# Mutating a minibinder against a bacterial ATPase

A phenylalanine sits in a loop of the target, an ATPase from the Terrabacteria group, beside a helix carrying both hydrophobic and basic side chains. A 69-residue helical minibinder is modelled against this site. All structures and binding changes here come from computation, with nothing measured at the bench.

Target sequence: MKVDVTSEILIARRRAEVFGYACDPDNAKAWYANITAAQWKTPKPLTVGSQCAFTARFLGRTLSYTYEVVDLRPGTRFVMRTAEGPFPMETTYVWEDGPNGTTKMILRNRGEPSGFSGLAAPVLAKAIKRANGKDLARLKAVLELAT

Starting binder: MTEEEKDKELSEELKELYEKELEIYREREKKKGNPNFTEEDKQKVKKGFIRFVIVFGRIPSSNVKFNEE

The two are predicted to dock like this:
């Protein structure tokens, strides 16, 4: 079964600043609600082929997955895909200039969770959309408070 | 609708989906000639939901309950 969800937000910061903060895995736990650790598996600096292991926690359970950077276009695009994880996943960030010096950030999550019927897709997509909205709102708050 | 109300509604939808997927799994196993529905079978379905929610769903509501007693 496939899920593919896109969310967006406007952030009152310049595109380079939003890009530099959001693409750095060391910052992930500051704005993703469920991530408790990020551990580099490859040397810094960030480049295509870099891998980072994320540890997430929910309801007393812990799960780890490893993302690999598969596209990095400074200030415009960042794509990570599973190297190791519970199912195939991909996360895409796109940044565009917005009105009045803002940045439009677009977050796309794709996944192929197994063991679900086709009836699951709308509910699972709703859950992703809800989560992405909250994470983007937190990212916005973190970046704008630094003003 | 408040953010807490949205989370509670989604949590109920996910619980309903879990129960429906559990029944679909049972029916599929019965058709394969495996009529016994064990606690291990329930945990397989639950594990898929927990993994999804941890990675994508990230619902911080205390109302999310996938454990059955």
């Amino acid at each position: 079964m496939k899920v593919d969800v896109t969310s967006e937000i406007l952030i009152a910061r310049r595109r380079a600043e939003v890009f530099g903060y959001a693409c750095d895995p060391d910052n992930a736990k500051a704005w993703y609600a469920n991530i408790t650790a990020a551990q580099w598996k490859t040397p810094k600096p960030l480049t295509v082929g870099s891998q980072c292991a994320f540890t997430a926690r929910f309801l007393g359970r812990t799960l780890s997955y490893t993302y690999e950077v598969v596209d990095l276009r400074p200030g415009t695009r960042f794509v990570m895909r599973t190297a190791e994880g519970p199912f195939p996943m991909e996360t895409t960030y796109v940044w565009e200039d917005g009105p009045n010096g803002t940045t439009k950030m677009i977050l796309r999550n794709r996944g192929e969770p197994s063991g679900f019927s086709g009836l699951a897709a709308p509910v699972l997509a709703k859950a992703i959309k809800r989560a992405n909205g909250k994470d983007l709102a937190r990212l916005k708050a973190v970046l704008e408070l630094a003003t | 609708m408040t953010e807490e109300e949205k989370d509670k509604e989604l949590s109920e939808e996910l619980k309903e989906l879990y129960e429906k997927e559990l029944e679909i799994y049972r029916e599929r196993e019965k058709k394969k000639g495996n009529p016994n529905f064990t606690e291990e079978d329930k945990q397989k379905v639950k594990k898929g939901f927990i993994r999804f929610v941890i990675v994508f769903g990230r619902i911080p509501s205390s109302n999310v309950k996938f454990n059955e007693e």

The binder's first helix runs along the target helix bearing K126, R130 and K134. Its second helix lies across a largely hydrophobic surface stretching from target F116 to F58, and a loop then leads to its third.

## 1. K6R

With K6R in place, predicted binding is much weaker than for the starting design. Binder K6, in the first helix, rests against target R130 despite their like charges. Arginine keeps that charge, but the variant cannot be placed reliably, so contacts do not explain the drop.

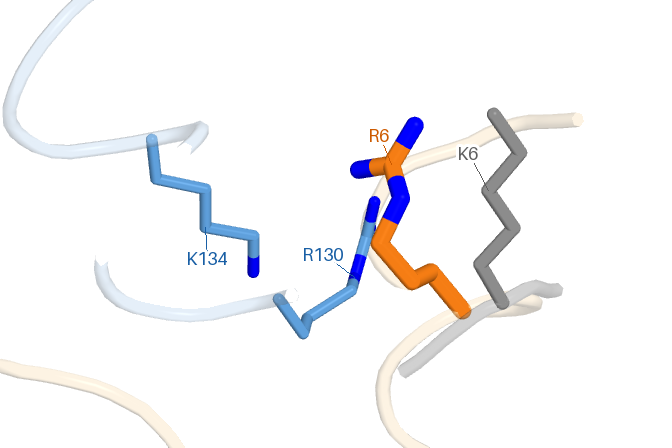
K6R is overlaid on the earlier pose, with the old side chain gray, the new one orange, and target R130 and K134 blue. Dashes in these pictures mark polar contacts in a single prediction; the description keeps to bonds found in a majority of the models.

## 2. R51V

The calculations indicate that R51V disfavors complex formation. From the second helix, R51 lies against target L63 and P86. Valine may be too short to reach them, although the variant's pose is uncertain.

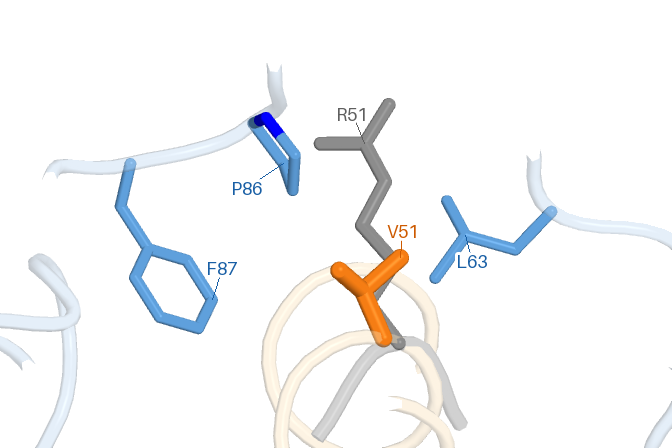
R51V is shown with target L63, P86 and F87.

## 3. E21R+I54H

Under E21R+I54H, predicted binding falls sharply. E21 in the first helix touches target F116 and hydrogen bonds to S117, while I54 in the second nestles among target A56, F58, R61 and L63. No dependable pose emerges, and either the charge reversal or the more polar histidine could be responsible.

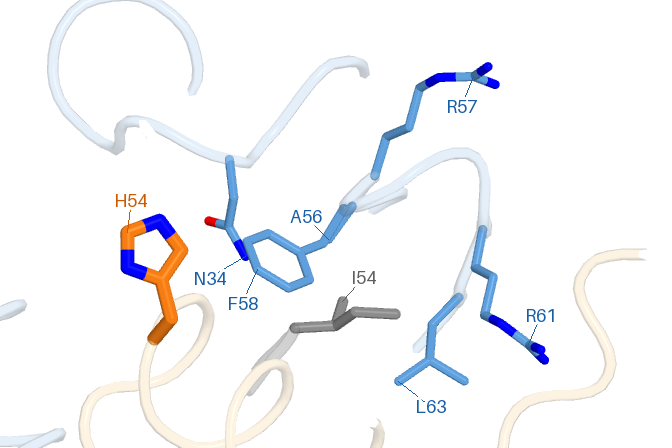
I54H is overlaid on the earlier pose near target A56, F58, R61 and L63.

## 4. E3R+R51N+N67H

E3R+R51N+N67H is notable for greatly impairing modelled binding. Binder E3 forms a salt bridge with target R130, which an arginine would be expected to repel. Asparagine shortens position 51, and N67 has no steady contact to lose. The variant's placement is unclear, and the effects cannot be separated.

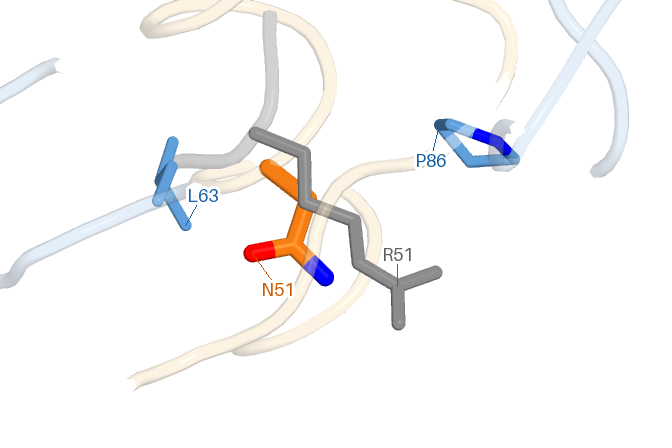
R51N is shown with target L63 and P86.

## 5. E3L+R58L

With E3L+R58L, binding is computed to be far weaker than for the start. In the binder's loop, R58 pairs with target D135 and hydrogen bonds to target N132. Leucine can supply neither these polar interactions nor the salt bridge of E3, a plausible cost, though no reliable pose confirms it.

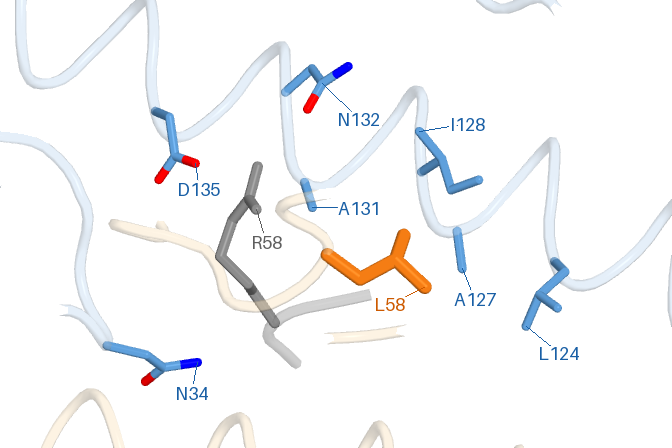
R58L is shown near target N34, A131, N132 and D135.

## 6. F49M+I59Y

By calculation, F49M+I59Y makes the complex less favorable. F49 in the second helix leans on target F116, while I59 in the loop only grazes target F58. Losing an aromatic pairing or crowding the loop might matter, but the new contacts are unresolved. The start remains the best design so far.

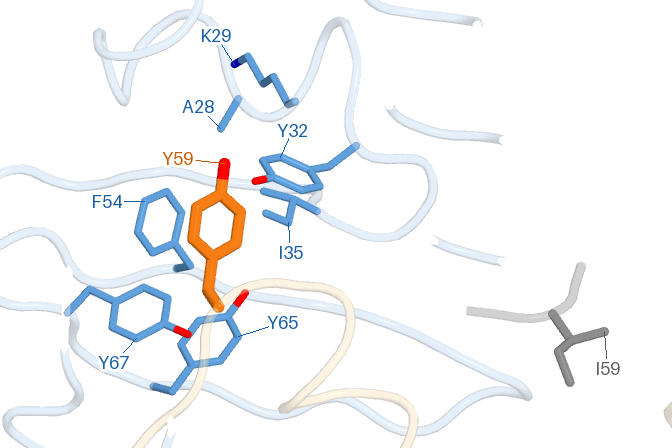
I59Y is overlaid on the earlier pose near target Y32, I35, Y65 and Y67.

## 7. F52L

Predicted binding goes up with F52L. In the second helix, F52 contacts target P113, F116, L124 and I128; leucine exchanges I128 for F87 and keeps the rest. Binder F56 gains target P113 and L124, although binder L17, V53 and I54 lose some packing. The smaller side chain may let its neighbor settle into the hydrophobic patch. F52L is carried forward.

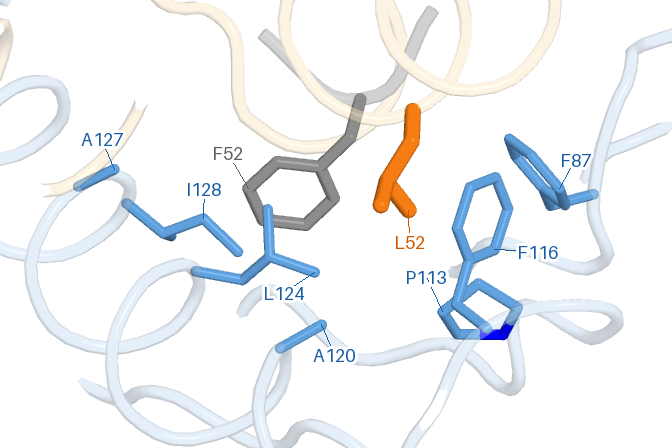
F52L is shown among target F87, P113, F116, L124 and I128.

## 8. D7Q+L14M

D7Q+L14M merits attention because it severely weakens predicted binding relative to the best design so far. In the first helix, D7 bridges to target R130 and K134, and L14 meets target V123. Neutral glutamine gives up that charge pairing, but without a trustworthy pose the methionine is a suspect too.

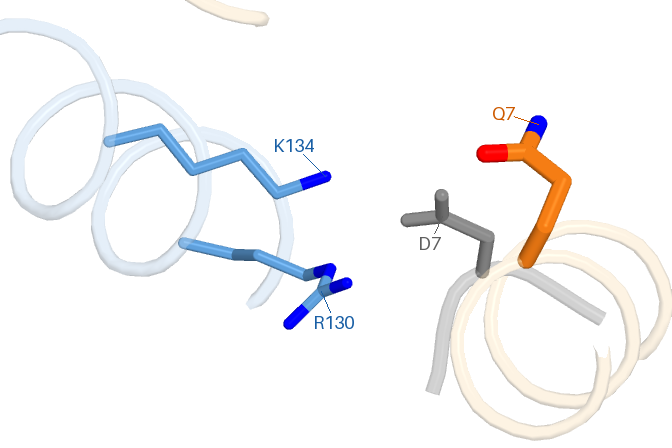
D7Q is overlaid on the earlier pose beside target R130 and K134.

## 9. V45F+K47E+G48M

With V45F+K47E+G48M in the second helix, modelled binding is stronger than for the best design so far. Neither V45 nor K47 holds a steady contact, whereas F45 reaches target F116 and E47 forms a salt bridge with target R61. G48 only brushes target F116, and M48 does little more. The added ring and complementary charge are both plausible contributors, though neither is tested alone. All three mutations are kept.

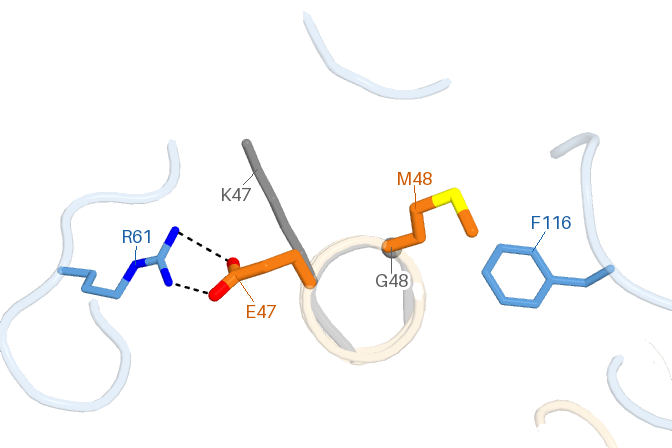
G48M and K47E are shown with target R61 and F116.

## 10. D7Y+I54F

The calculations indicate that D7Y+I54F strongly disfavors the complex. Y7 touches target K134 but forfeits the aspartate's salt bridges. F54 adds target A56 and Y65 to its packing while losing a backbone hydrogen bond to target N34. The extra aromatic contact apparently fails to repay the lost polar interactions.

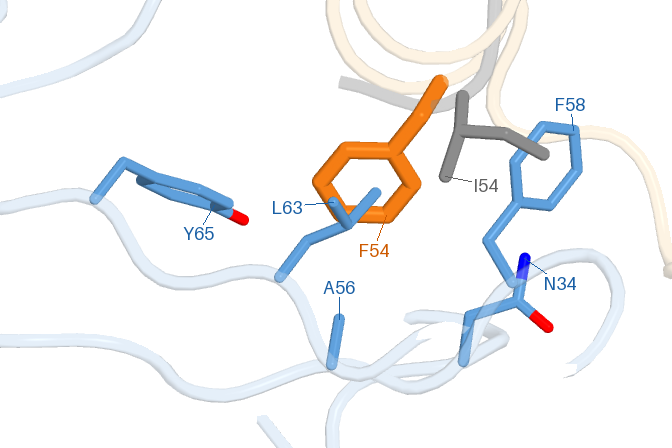
I54F is shown with target N34, A56, F58, L63 and Y65.

## 11. E3Q

With E3Q, expected binding goes down. In the best design so far, E3 bridges to target R130 and K134 and makes a backbone hydrogen bond with R130. Q3 offers only a hydrogen bond to K134. Because the side chains are similar in size, this lone mutation suggests that the negative charge itself matters.

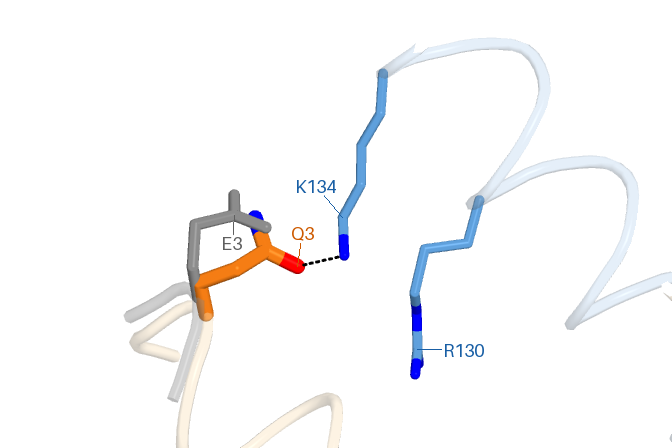
E3Q is shown beside target R130 and K134.

## 12. K6E+F56A

K6E+F56A is worth a look because it impairs predicted binding. E6 gains a salt bridge to target R130, but binder E3 loses its own. In the second helix, F56 spans target V3, M89, G111, P113 and L124, of which alanine retains only L124. An underfilled pocket is a likely cause, although K6E may contribute.

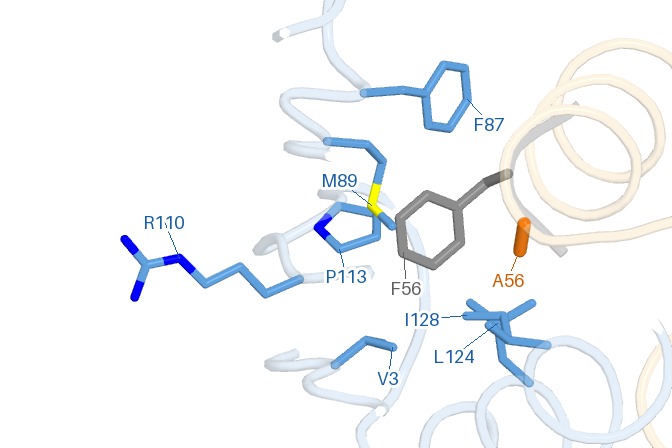
F56A is shown among target V3, F87, M89, P113 and L124.

## 13. F56L+E68L

With F56L+E68L in place, computed binding is about the same as for the best design so far. L56 keeps target V3 and P113 and trades its other partners for F87 and I128. In the third helix, L68 touches target L59, where E68 has no steady contact. Leucine may fill the pocket adequately, or the mutations may offset each other. Neither is kept.

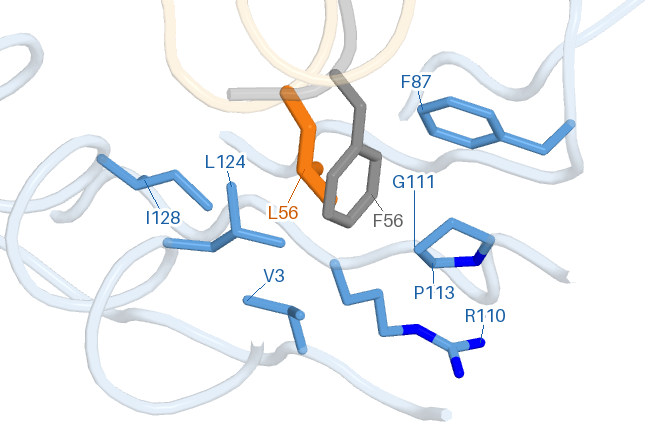
F56L is shown among target V3, F87, P113 and I128.

## 14. L52V

L52V is calculated to disfavor complex formation. Valine touches the same target residues as leucine, F87, P113, F116 and L124, but binder F56 loses target L124. A shorter, beta-branched side chain may pack less snugly and suit the helix less well.

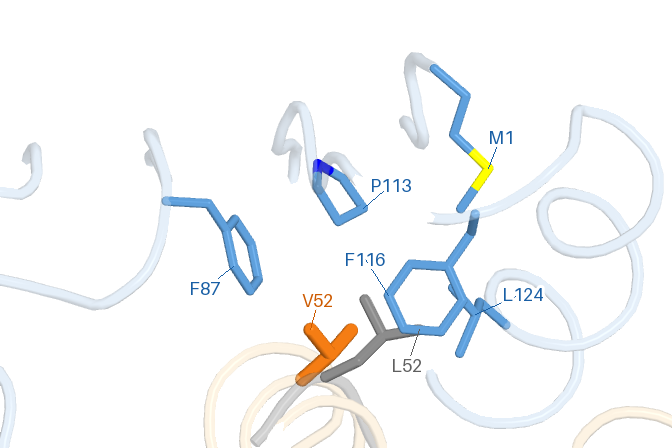
L52V is shown with target F87, P113, F116 and L124.

## 15. K20I+M48Y+F56R

Under K20I+M48Y+F56R, predicted binding drops steeply. Beforehand, K20 in the first helix lies against target L119, M48 skims target F87 and F116, and F56 occupies its hydrophobic pocket. Putting a charge there is probably costly, but the pose is too uncertain to assign blame.

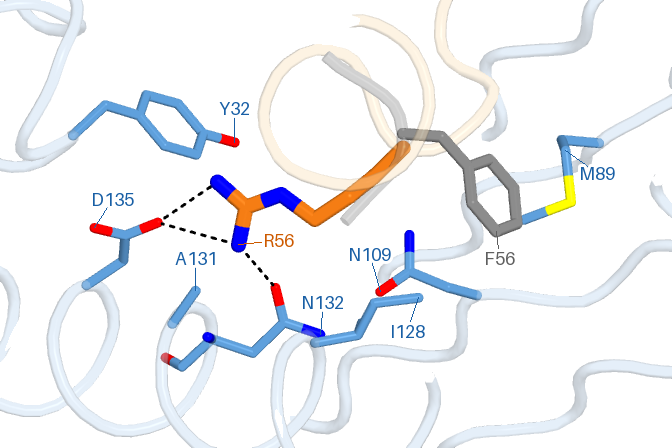
F56R is shown near target Y32, M89, I128, N132 and D135.

## 16. L52F

L52F is instructive because it greatly weakens modelled binding. The restored phenylalanine has the same partners as leucine, yet binder V55 loses target P86 and binder F56 loses target P113. As in step 7, the rigid ring seems to hinder its neighbors' packing.

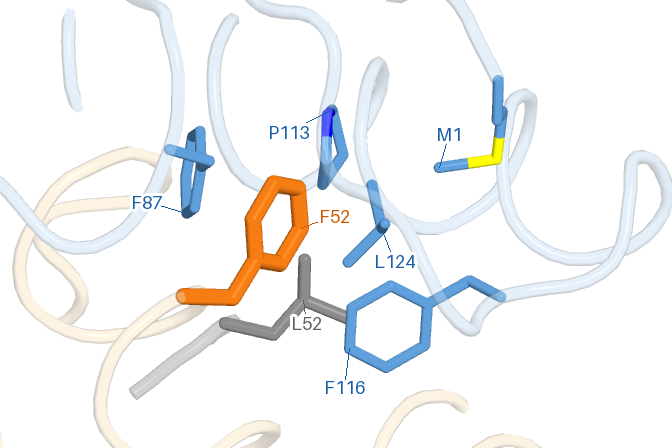
L52F is shown with target F87, P113, F116 and L124.

## 17. L52M+N67L

With L52M+N67L in place, predicted binding is much stronger than for the best design so far. M52 keeps target P113, F116 and L124 while releasing F87. In the third helix, L67 meets target F58, where asparagine has no steady partner, and elsewhere binder M48 gains target G115. Methionine's flexibility and the new hydrophobic contact could each help, and both mutations are kept.

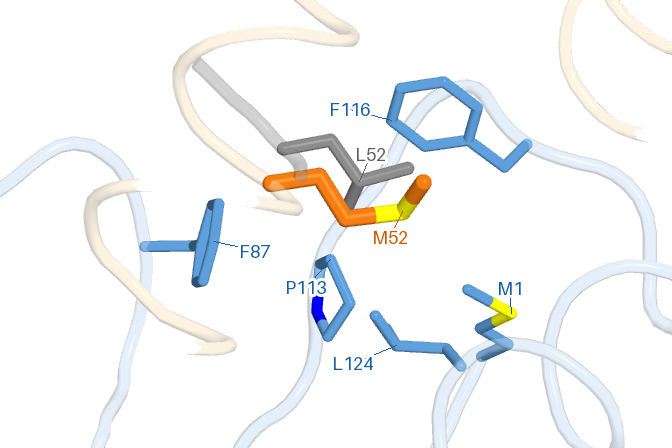
L52M is shown with target F87, P113, F116 and L124.

## What the target wants

The best design overall comes from step 17. It differs from the start by V45F+K47E+G48M+F52M+N67L and is predicted to bind far better.

Final binder: MTEEEKDKELSEELKELYEKELEIYREREKKKGNPNFTEEDKQKFKEMFIRMVIVFGRIPSSNVKFLEE

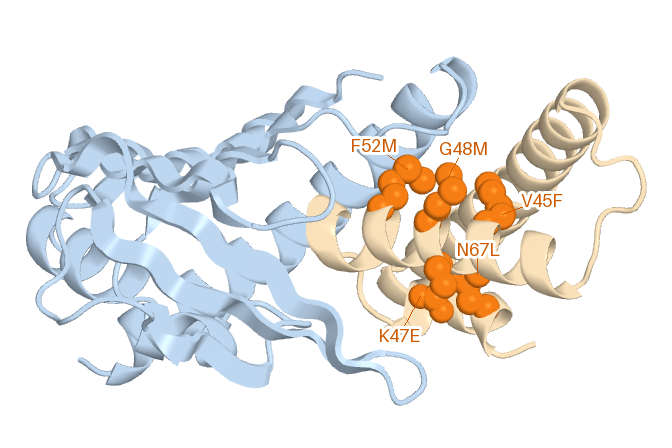
The final complex shows the target in pale blue and the binder in pale orange, with side chains that differ from the start as orange spheres.

The predictions favor acidic residues at binder positions 3 and 7, facing target R130 and K134, with the cleanest evidence at position 3. They also favor a hydrophobic second helix: leucine or methionine at 52, against target P113, F116 and L124, and phenylalanine, or possibly leucine, at 56. Around this core, the preferred design sets F45, M48 and F49 against target F116, E47 against target R61, and L67 against target F58, and it retains binder E21, I54 and R58. Support for these surrounding residues comes only from combined mutations.

The predictions argue against phenylalanine or valine at binder position 52, valine in place of R51, and arginine in place of K6. Variants that remove the acid at 3 or 7, or put alanine or arginine at 56, also fare worse. Matched charges and hydrophobic side chains that fit appear to count for more here than added bulk.